Biochemist: A tryptophan on a helix, near a run of strands bearing acidic residues, marks this site on a barstar (barnase inhibitor) domain-containing protein from Ancylobacter. The binder is a nanobody, numbered sequentially rather than by an antibody scheme.

Target: MGAVCGIEKQRTASMTALIPDWTEVAAFFEPDGRLRDLYVLDAGPDGWQAVIDGLRALDPPAVFEIDGEPGLMPDRIEDVFAVWKRASPSLRWHAGNVVINLHFFRSDDIEFDIDPSDVCEPEDWQALGRFMLWLAGRAQRPVILTPENKPDDILLFCRGAGAAIEVNLTTED

Starting binder: DVQLQASGGGSVQAGGSLRLSCVASQNVSSFKFMGWYRQVPGSQRERVALIRGEEIFYAGSVEGRFTISRDNAKNSIYLQMNNLKPEDSAVYYCRADRGNDYWGQGTQVTVSS

Computed backbone of the complex, before any changes:
Amino acid sequence: MGAVCGIEKQRTASMTALIPDWTEVAAFFEPDGRLRDLYVLDAGPDGWQAVIDGLRALDPPAVFEIDGEPGLMPDRIEDVFAVWKRASPSLRWHAGNVVINLHFFRSDDIEFDIDPSDVCEPEDWQALGRFMLWLAGRAQRPVILTPENKPDDILLFCRGAGAAIEVNLTTED
Amino acid sequence: DVQLQASGGGSVQAGGSLRLSCVASQNVSSFKFMGWYRQVPGSQRERVALIRGEEIFYAGSVEGRFTISRDNAKNSIYLQMNNLKPEDSAVYYCRADRGNDYWGQGTQVTVSS
């Protein structure tokens, strides 16, 4: 069951002080034919390993695929990148109604994407926000949300473990 | 809902060239990435080239010989294949990703020695 976008608005109080209210971020998720990216920049091998170990341990676990075919994710990140030489491994996880895809495009940065149409109610944003906080803790590094393929255009960010998600009020030219 | 149509395959002698085309039913700039894959019967499908934004990746076996490109006005990507070798013979598929995977029907490339 996907998220329900509609005229009926339900006010859902966030019990997490670390996640901005939906009204502060909703504009970032208006559908425009493009995805949104989450990045952990400069994660390195240790950050990557911590994140994939965490994704494997989620309930339900993230689903590993190679070019759309389900499979078992290798234990070590180096072995996943060895697959990348000839194929495109990915992980898929559902944060509630929000489908989060991880791609192994680069060994220095961790890149996820989401479809903004999945984030249309406060509950969807809360699920995504919790994932961002979880990711910052797993990677022990900042997490940023950006337009698709624009890691320099930060919309939202979390500085690291235990930090709040902040709206970036300055746009880079 | 997304449709991908691959074409341009054929038979060619070693050293020759072919150009594959993949036309999408949607604007190709709306995909996270697109790419070309190939498969020899009985083997796993392998990635040949991938384009995402302005980044391009090639398999080592084709680098320097193959060029992927995108034409947004024609909703198409292409694979220019030069200096073809018999080991390049395969069914070639285009792929697009925007949260979901989309695959075109294959086009056969046959390179005779």

How do they meet?

Structural biologist: Every structure and outcome here is computed, and nothing is measured. The binder's Lys32 in CDR1 and Arg52 in CDR2 face the acidic strands, while its Arg47 and Phe57 lie against that target tryptophan, Trp84. Each mutant is made from and compared with the template, the best design so far.

Biochemist: What is the binding outcome of F31N+K32R+R98T?

Structural biologist: A large predicted reduction. In the template, binder Lys32 forms salt bridges with target Asp37, Glu111 and Asp113, binder Arg98 hydrogen-bonds to the backbone of target Gly33, and binder Phe31 grazes target Glu148. The mutant cannot be placed reliably, and no single mutation can be blamed.

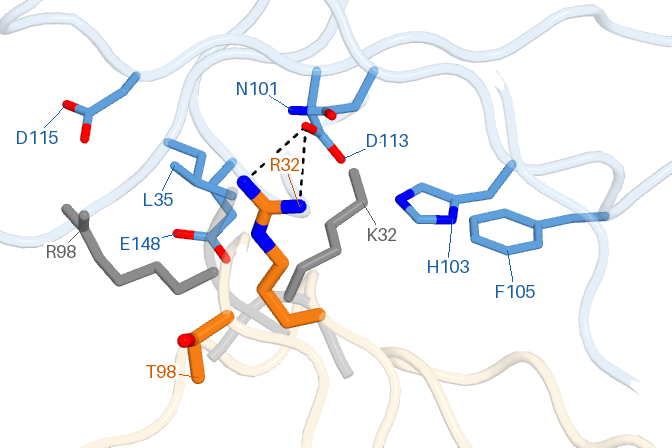
K32R and R98T near target Leu35, Asp113 and Asp115, with old side chains gray, new ones orange and target residues blue. Here and below, any dashes link polar atoms that lie close in one sampled model; the discussion ignores those that don't recur across predictions.

Biochemist: In what direction, if any, does R52M move binding?

Structural biologist: Downward, in the prediction. Binder Arg52 rests on target Phe105, pairs with Glu111 and hydrogen-bonds to Asn149. Methionine keeps the Phe105 contact and reaches target Trp84, but that apparently cannot repay the lost polar bonds.

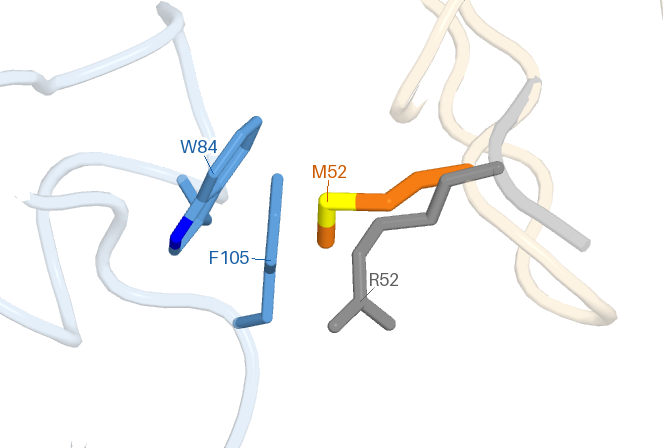
R52M beside target Trp84 and Phe105, with the old binder overlaid on the new pose.

Biochemist: Is complex formation favoured or disfavoured by R52I?

Structural biologist: Strongly disfavoured, as modelled. No dependable pose emerges, but a branched hydrocarbon has no way to replace arginine's salt bridge to target Glu111.

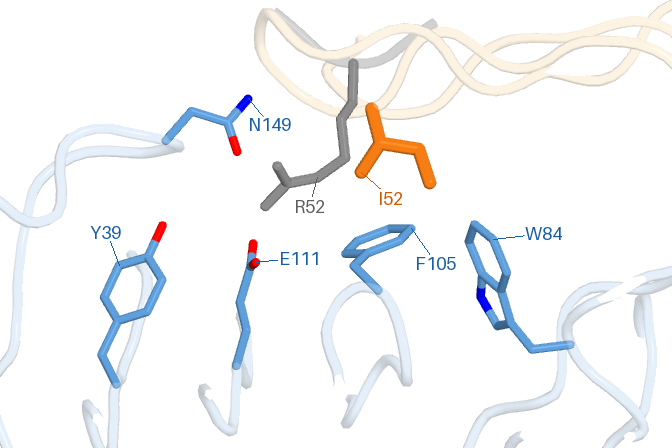
R52I overlaid on the template's pose, near target Phe105 and Glu111.

Biochemist: Is the binder improved by K32Y?

Structural biologist: It appears not; predicted binding worsens sharply. Lysine's positive tip sits among the target's carboxylates, where tyrosine would bring a bulky, neutral ring. That is an inference, since the mutant's placement is uncertain.

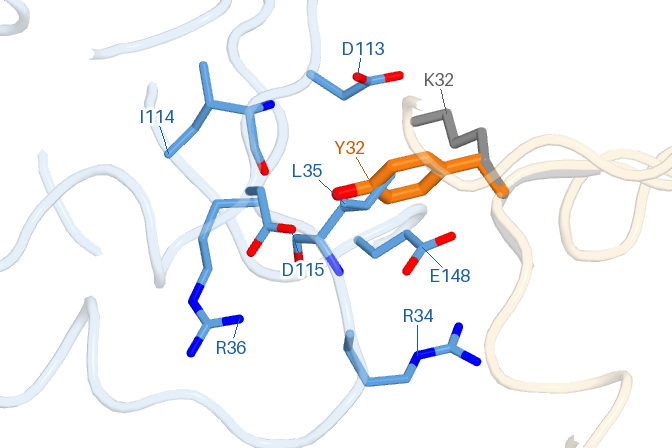
K32Y overlaid on the template's pose, near target Leu35, Asp113 and Glu148.

Biochemist: How does K32D bind compared with the template?

Structural biologist: Far more weakly, by prediction. There is no trustworthy pose, but aspartate would give up lysine's salt bridges and probably repel the target's acids.

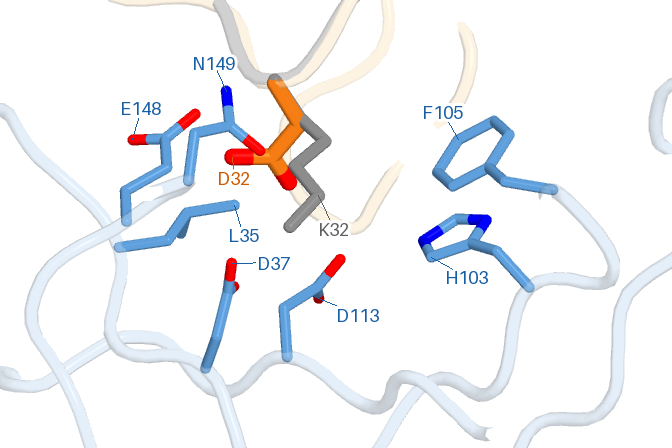
K32D overlaid on the template's pose, near target Asp37 and Asp113.

Biochemist: What comes of S30N+K32R+R95S?

Structural biologist: A predicted reduction. Binder Ser30 only skims the target, but binder Arg95 has a salt bridge to target Asp67 that serine cannot make. Arginine at binder position 32 keeps the charge in a different shape. With the pose unresolved and arginine never tried there alone, the effects cannot be separated.

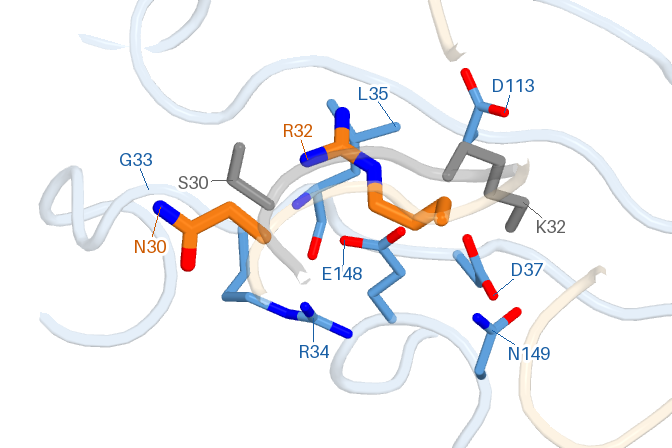
K32R and S30N overlaid on the template's pose, near target Gly33, Arg34 and Asp37.

Biochemist: Which way does R52F move binding?

Structural biologist: Steeply downward, as computed. A ring might seem to suit target Phe105, yet no convincing complex results. Methionine, isoleucine and phenylalanine all fall short, suggesting that this position needs arginine's polar end.

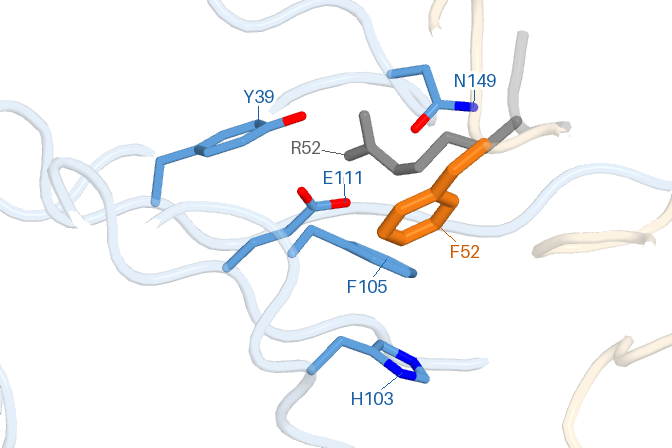
R52F overlaid on the template's pose, near target Tyr39, Phe105 and Glu111.

Biochemist: Does F31Y favour or disfavour the complex?

Structural biologist: It is predicted to disfavour it. Either ring merely brushes target Glu148, so the contacts do not explain the loss.

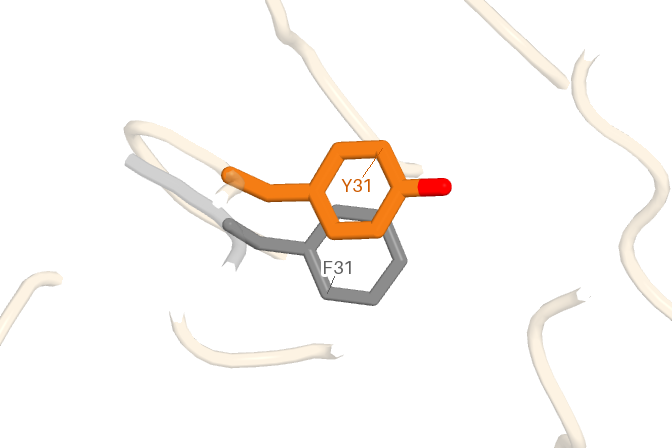
F31Y, with no target residue close enough to be drawn.

Biochemist: Does G99R improve the binder?

Structural biologist: It appears so; predicted binding strengthens, and this becomes the template. Binder Gly99 in CDR3 offers only a backbone hydrogen bond to target Arg92. Arginine lies along target Asp115 and forms salt bridges with it and Asp118, so the gain plausibly comes from engaging acids that glycine cannot reach. Binder Lys32 also gains contact with target Phe105.

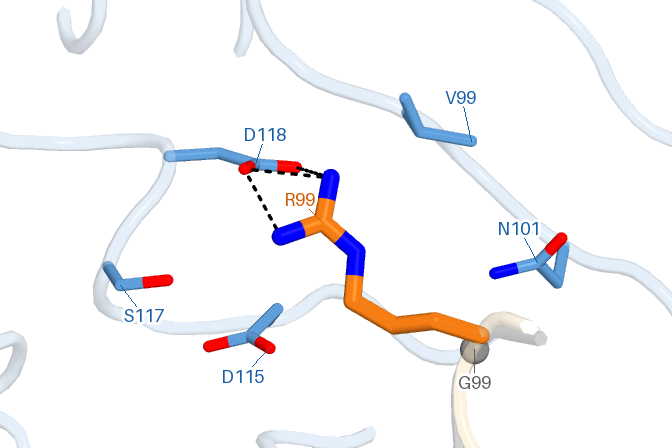
G99R near target Val99, Asp115 and Asp118.

Biochemist: How does R99S compare with this template?

Structural biologist: It is expected to bind more weakly. Serine hardly reaches target Asp115 and loses arginine's salt bridges, which supports a role for the charge. The bridge from binder Glu46 to target Arg86 also disappears.

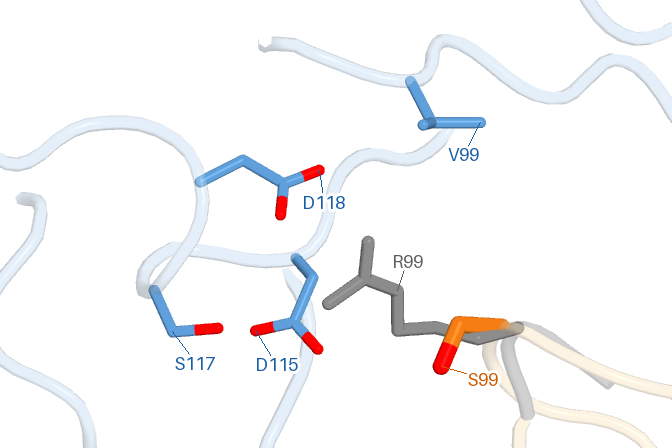
R99S near target Asp115, Ser117 and Asp118.

Biochemist: What does F31M do to binding?

Structural biologist: No meaningful shift is predicted, so the template keeps Phe31. Methionine, like phenylalanine, makes only glancing contact with target Glu148.

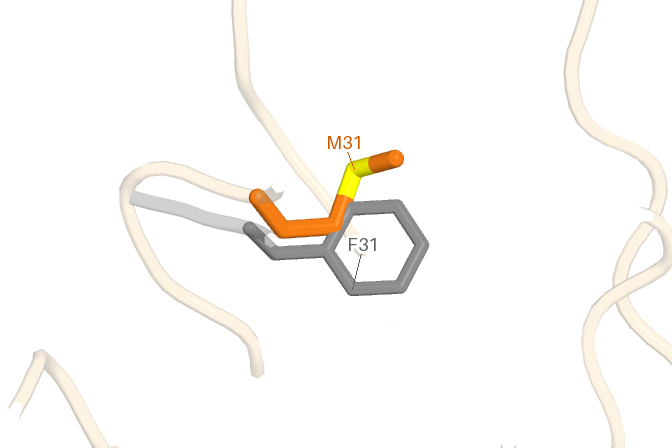
F31M, with no target residue near enough to show.

Biochemist: Does R99K move binding up or down?

Structural biologist: It stays about level in the prediction, and the template keeps Arg99. Lysine retains the salt bridge to target Asp118, touches Val99 and Asp115, and bonds through its backbone to target Arg92. Elsewhere, binder Asp97 gains a bridge to that arginine, while binder Tyr37 and Arg98 lose hydrogen bonds. Either long, positive side chain seems to serve.

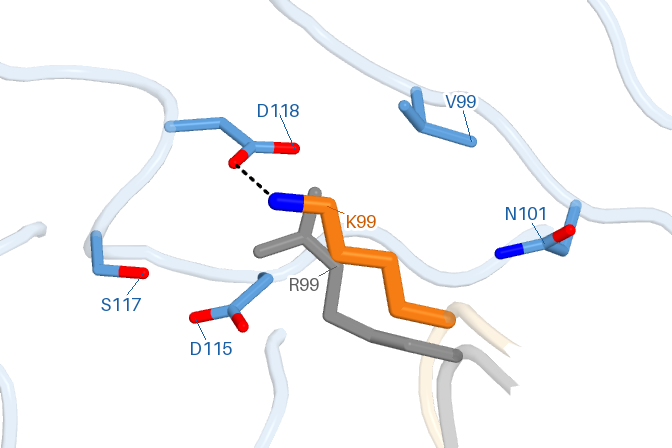
R99K near target Val99, Asp115 and Asp118.

Biochemist: Is association favoured or disfavoured by S29E+K32S+R99K?

Structural biologist: Heavily disfavoured, as modelled, with no settled pose. R99K alone is tolerated, so suspicion falls on the others. Serine at binder position 32 would lose lysine's salt bridges, consistent with the earlier replacements. But S29E, at a residue whose backbone bonds to target Arg34, could contribute too.

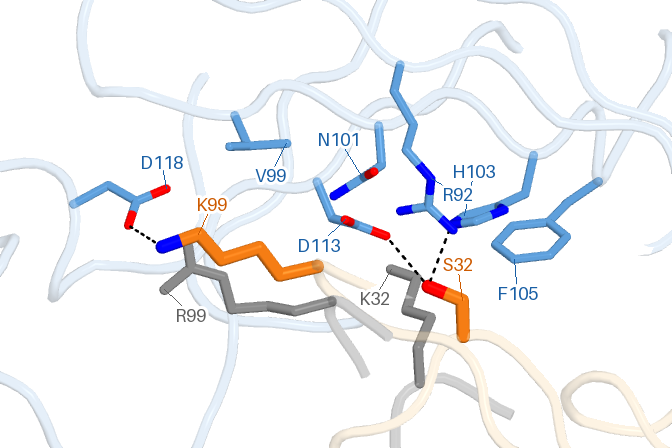
K32S and R99K near target His103, Asp113 and Asp118.

Biochemist: Is F33V an improvement?

Structural biologist: It appears not; computed binding is much worse. Valine still touches target Phe105, as binder Phe33 does, but the nanobody shifts. Binder Leu50 and Arg52 gain contact with target Trp84 while binder Arg47 loses its packing there, and binder Lys32 loses its bridge to target Asp113. The larger ring may hold the interface in register.

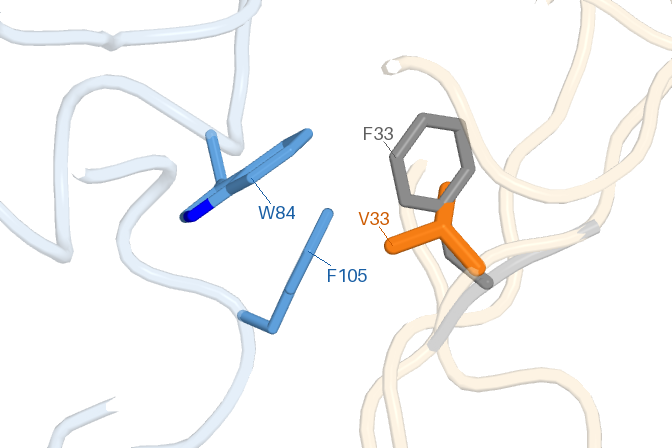
F33V beside target Trp84 and Phe105, with the old binder overlaid on the new pose.

Biochemist: Describe how D97F binds relative to the template.

Structural biologist: More tightly, by prediction, and it is carried forward alongside G99R. Binder Asp97 scarcely meets target His103, whereas phenylalanine settles against target Asn101 and His103. Covering that surface probably helps, as may removing a negative charge near an acidic face. Binder Arg99 also gains contact with target Val99, though the binder's Lys32 and Glu46 let go of target Phe105 and Arg86, respectively.

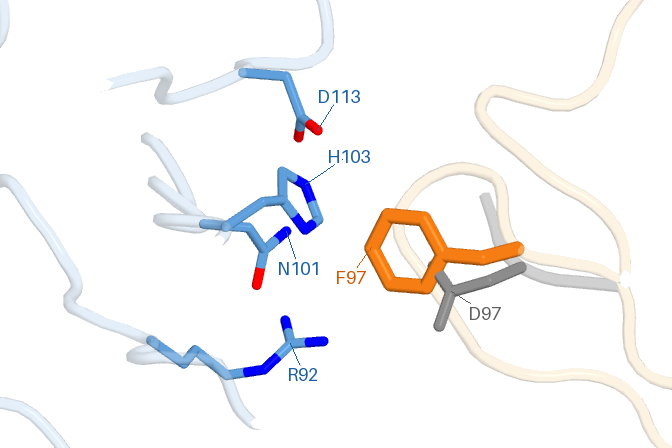
D97F near target Asn101 and His103.

Biochemist: What is the outcome of K32Y+R52F+F97D?

Structural biologist: A large drop in predicted binding, with no reliable placement. The mutations remove the binder's positive partners for target Glu111 and its ring against target His103. Each substituted residue also fares worse in an earlier single comparison.

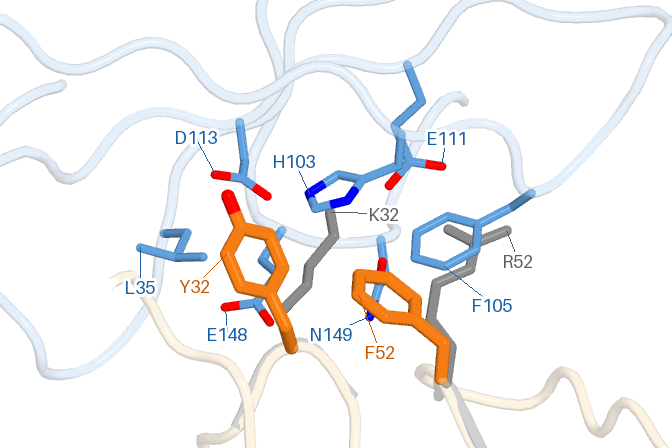
K32Y and R52F overlaid on the template's pose, near target Phe105, Glu111 and Asp113.

Biochemist: In which direction does S30R+I56T+D101N take binding?

Structural biologist: Upward, as predicted, and all three enter the template. Binder Asp101 sits close to target Glu65, a like charge, whereas neutral asparagine lightly meets target Glu65, Asp67 and Gly68. Binder Arg30 remains peripheral, and position 56 has no persistent contact before or after. Relief of repulsion is plausible, but no mutant isolates it. Nearby packing also adjusts, with binder Leu50 reaching target Phe105.

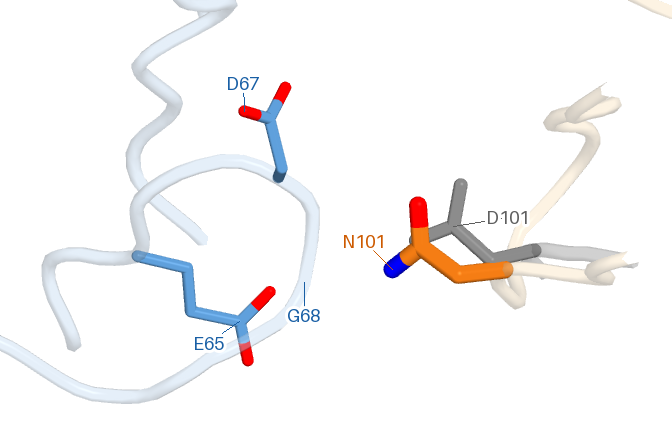
D101N near target Glu65, Asp67 and Gly68.

Biochemist: Is the complex favoured or disfavoured by N101L?

Structural biologist: Disfavoured, in the prediction, so the binder keeps asparagine. Leucine presses against target Asp67, and contacts are added elsewhere too. A hydrocarbon may shield that carboxylate from water without offering a hydrogen bond in return.

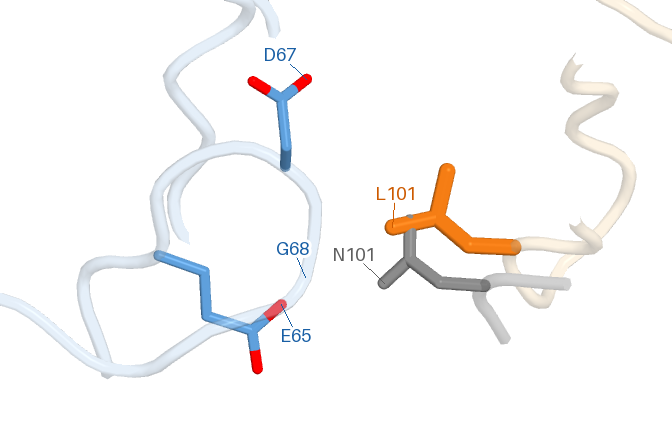
N101L near target Glu65, Asp67 and Gly68.

Biochemist: Which design is best overall?

Structural biologist: The one carrying S30R+I56T+D97F+G99R+D101N. It is predicted to bind far better than the start, with a confidently modelled interface.

Its sequence: DVQLQASGGGSVQAGGSLRLSCVASQNVSRFKFMGWYRQVPGSQRERVALIRGEETFYAGSVEGRFTISRDNAKNSIYLQMNNLKPEDSAVYYCRAFRRNNYWGQGTQVTVSS

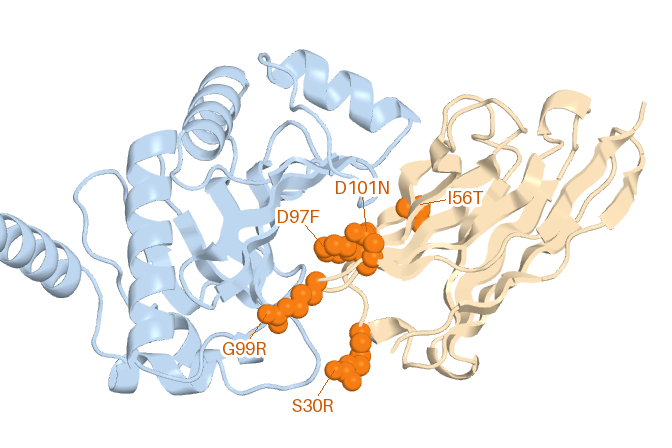
The whole final complex, with the target pale blue, the binder pale orange and side chains that differ from the start as orange spheres.

Biochemist: What does this target want from a binder?

Structural biologist: The predictions favour positive side chains aimed at its acids: binder Lys32 at target Asp37 and Glu111, binder Arg52 at target Glu111, and arginine or lysine at binder position 99 near target Asp115 and Asp118. They also favour aromatic packing, with binder Phe33 on target Phe105 and binder Phe97 on target Asn101 and His103. At binder position 101, neutral, polar asparagine is preferred to leucine, and possibly to aspartate.

The binder's Arg47 and Phe57 flank target Trp84, and its Tyr37, Arg95 and Trp103 gather around target Asp67, though none is tested alone. The predictions argue against tyrosine or aspartate at binder position 32, hydrophobic replacements at 52, shrinking 33 to valine or 99 to serine, and, for no evident reason, tyrosine at 31. They favour added contact where the side chain's chemistry suits the surface it covers.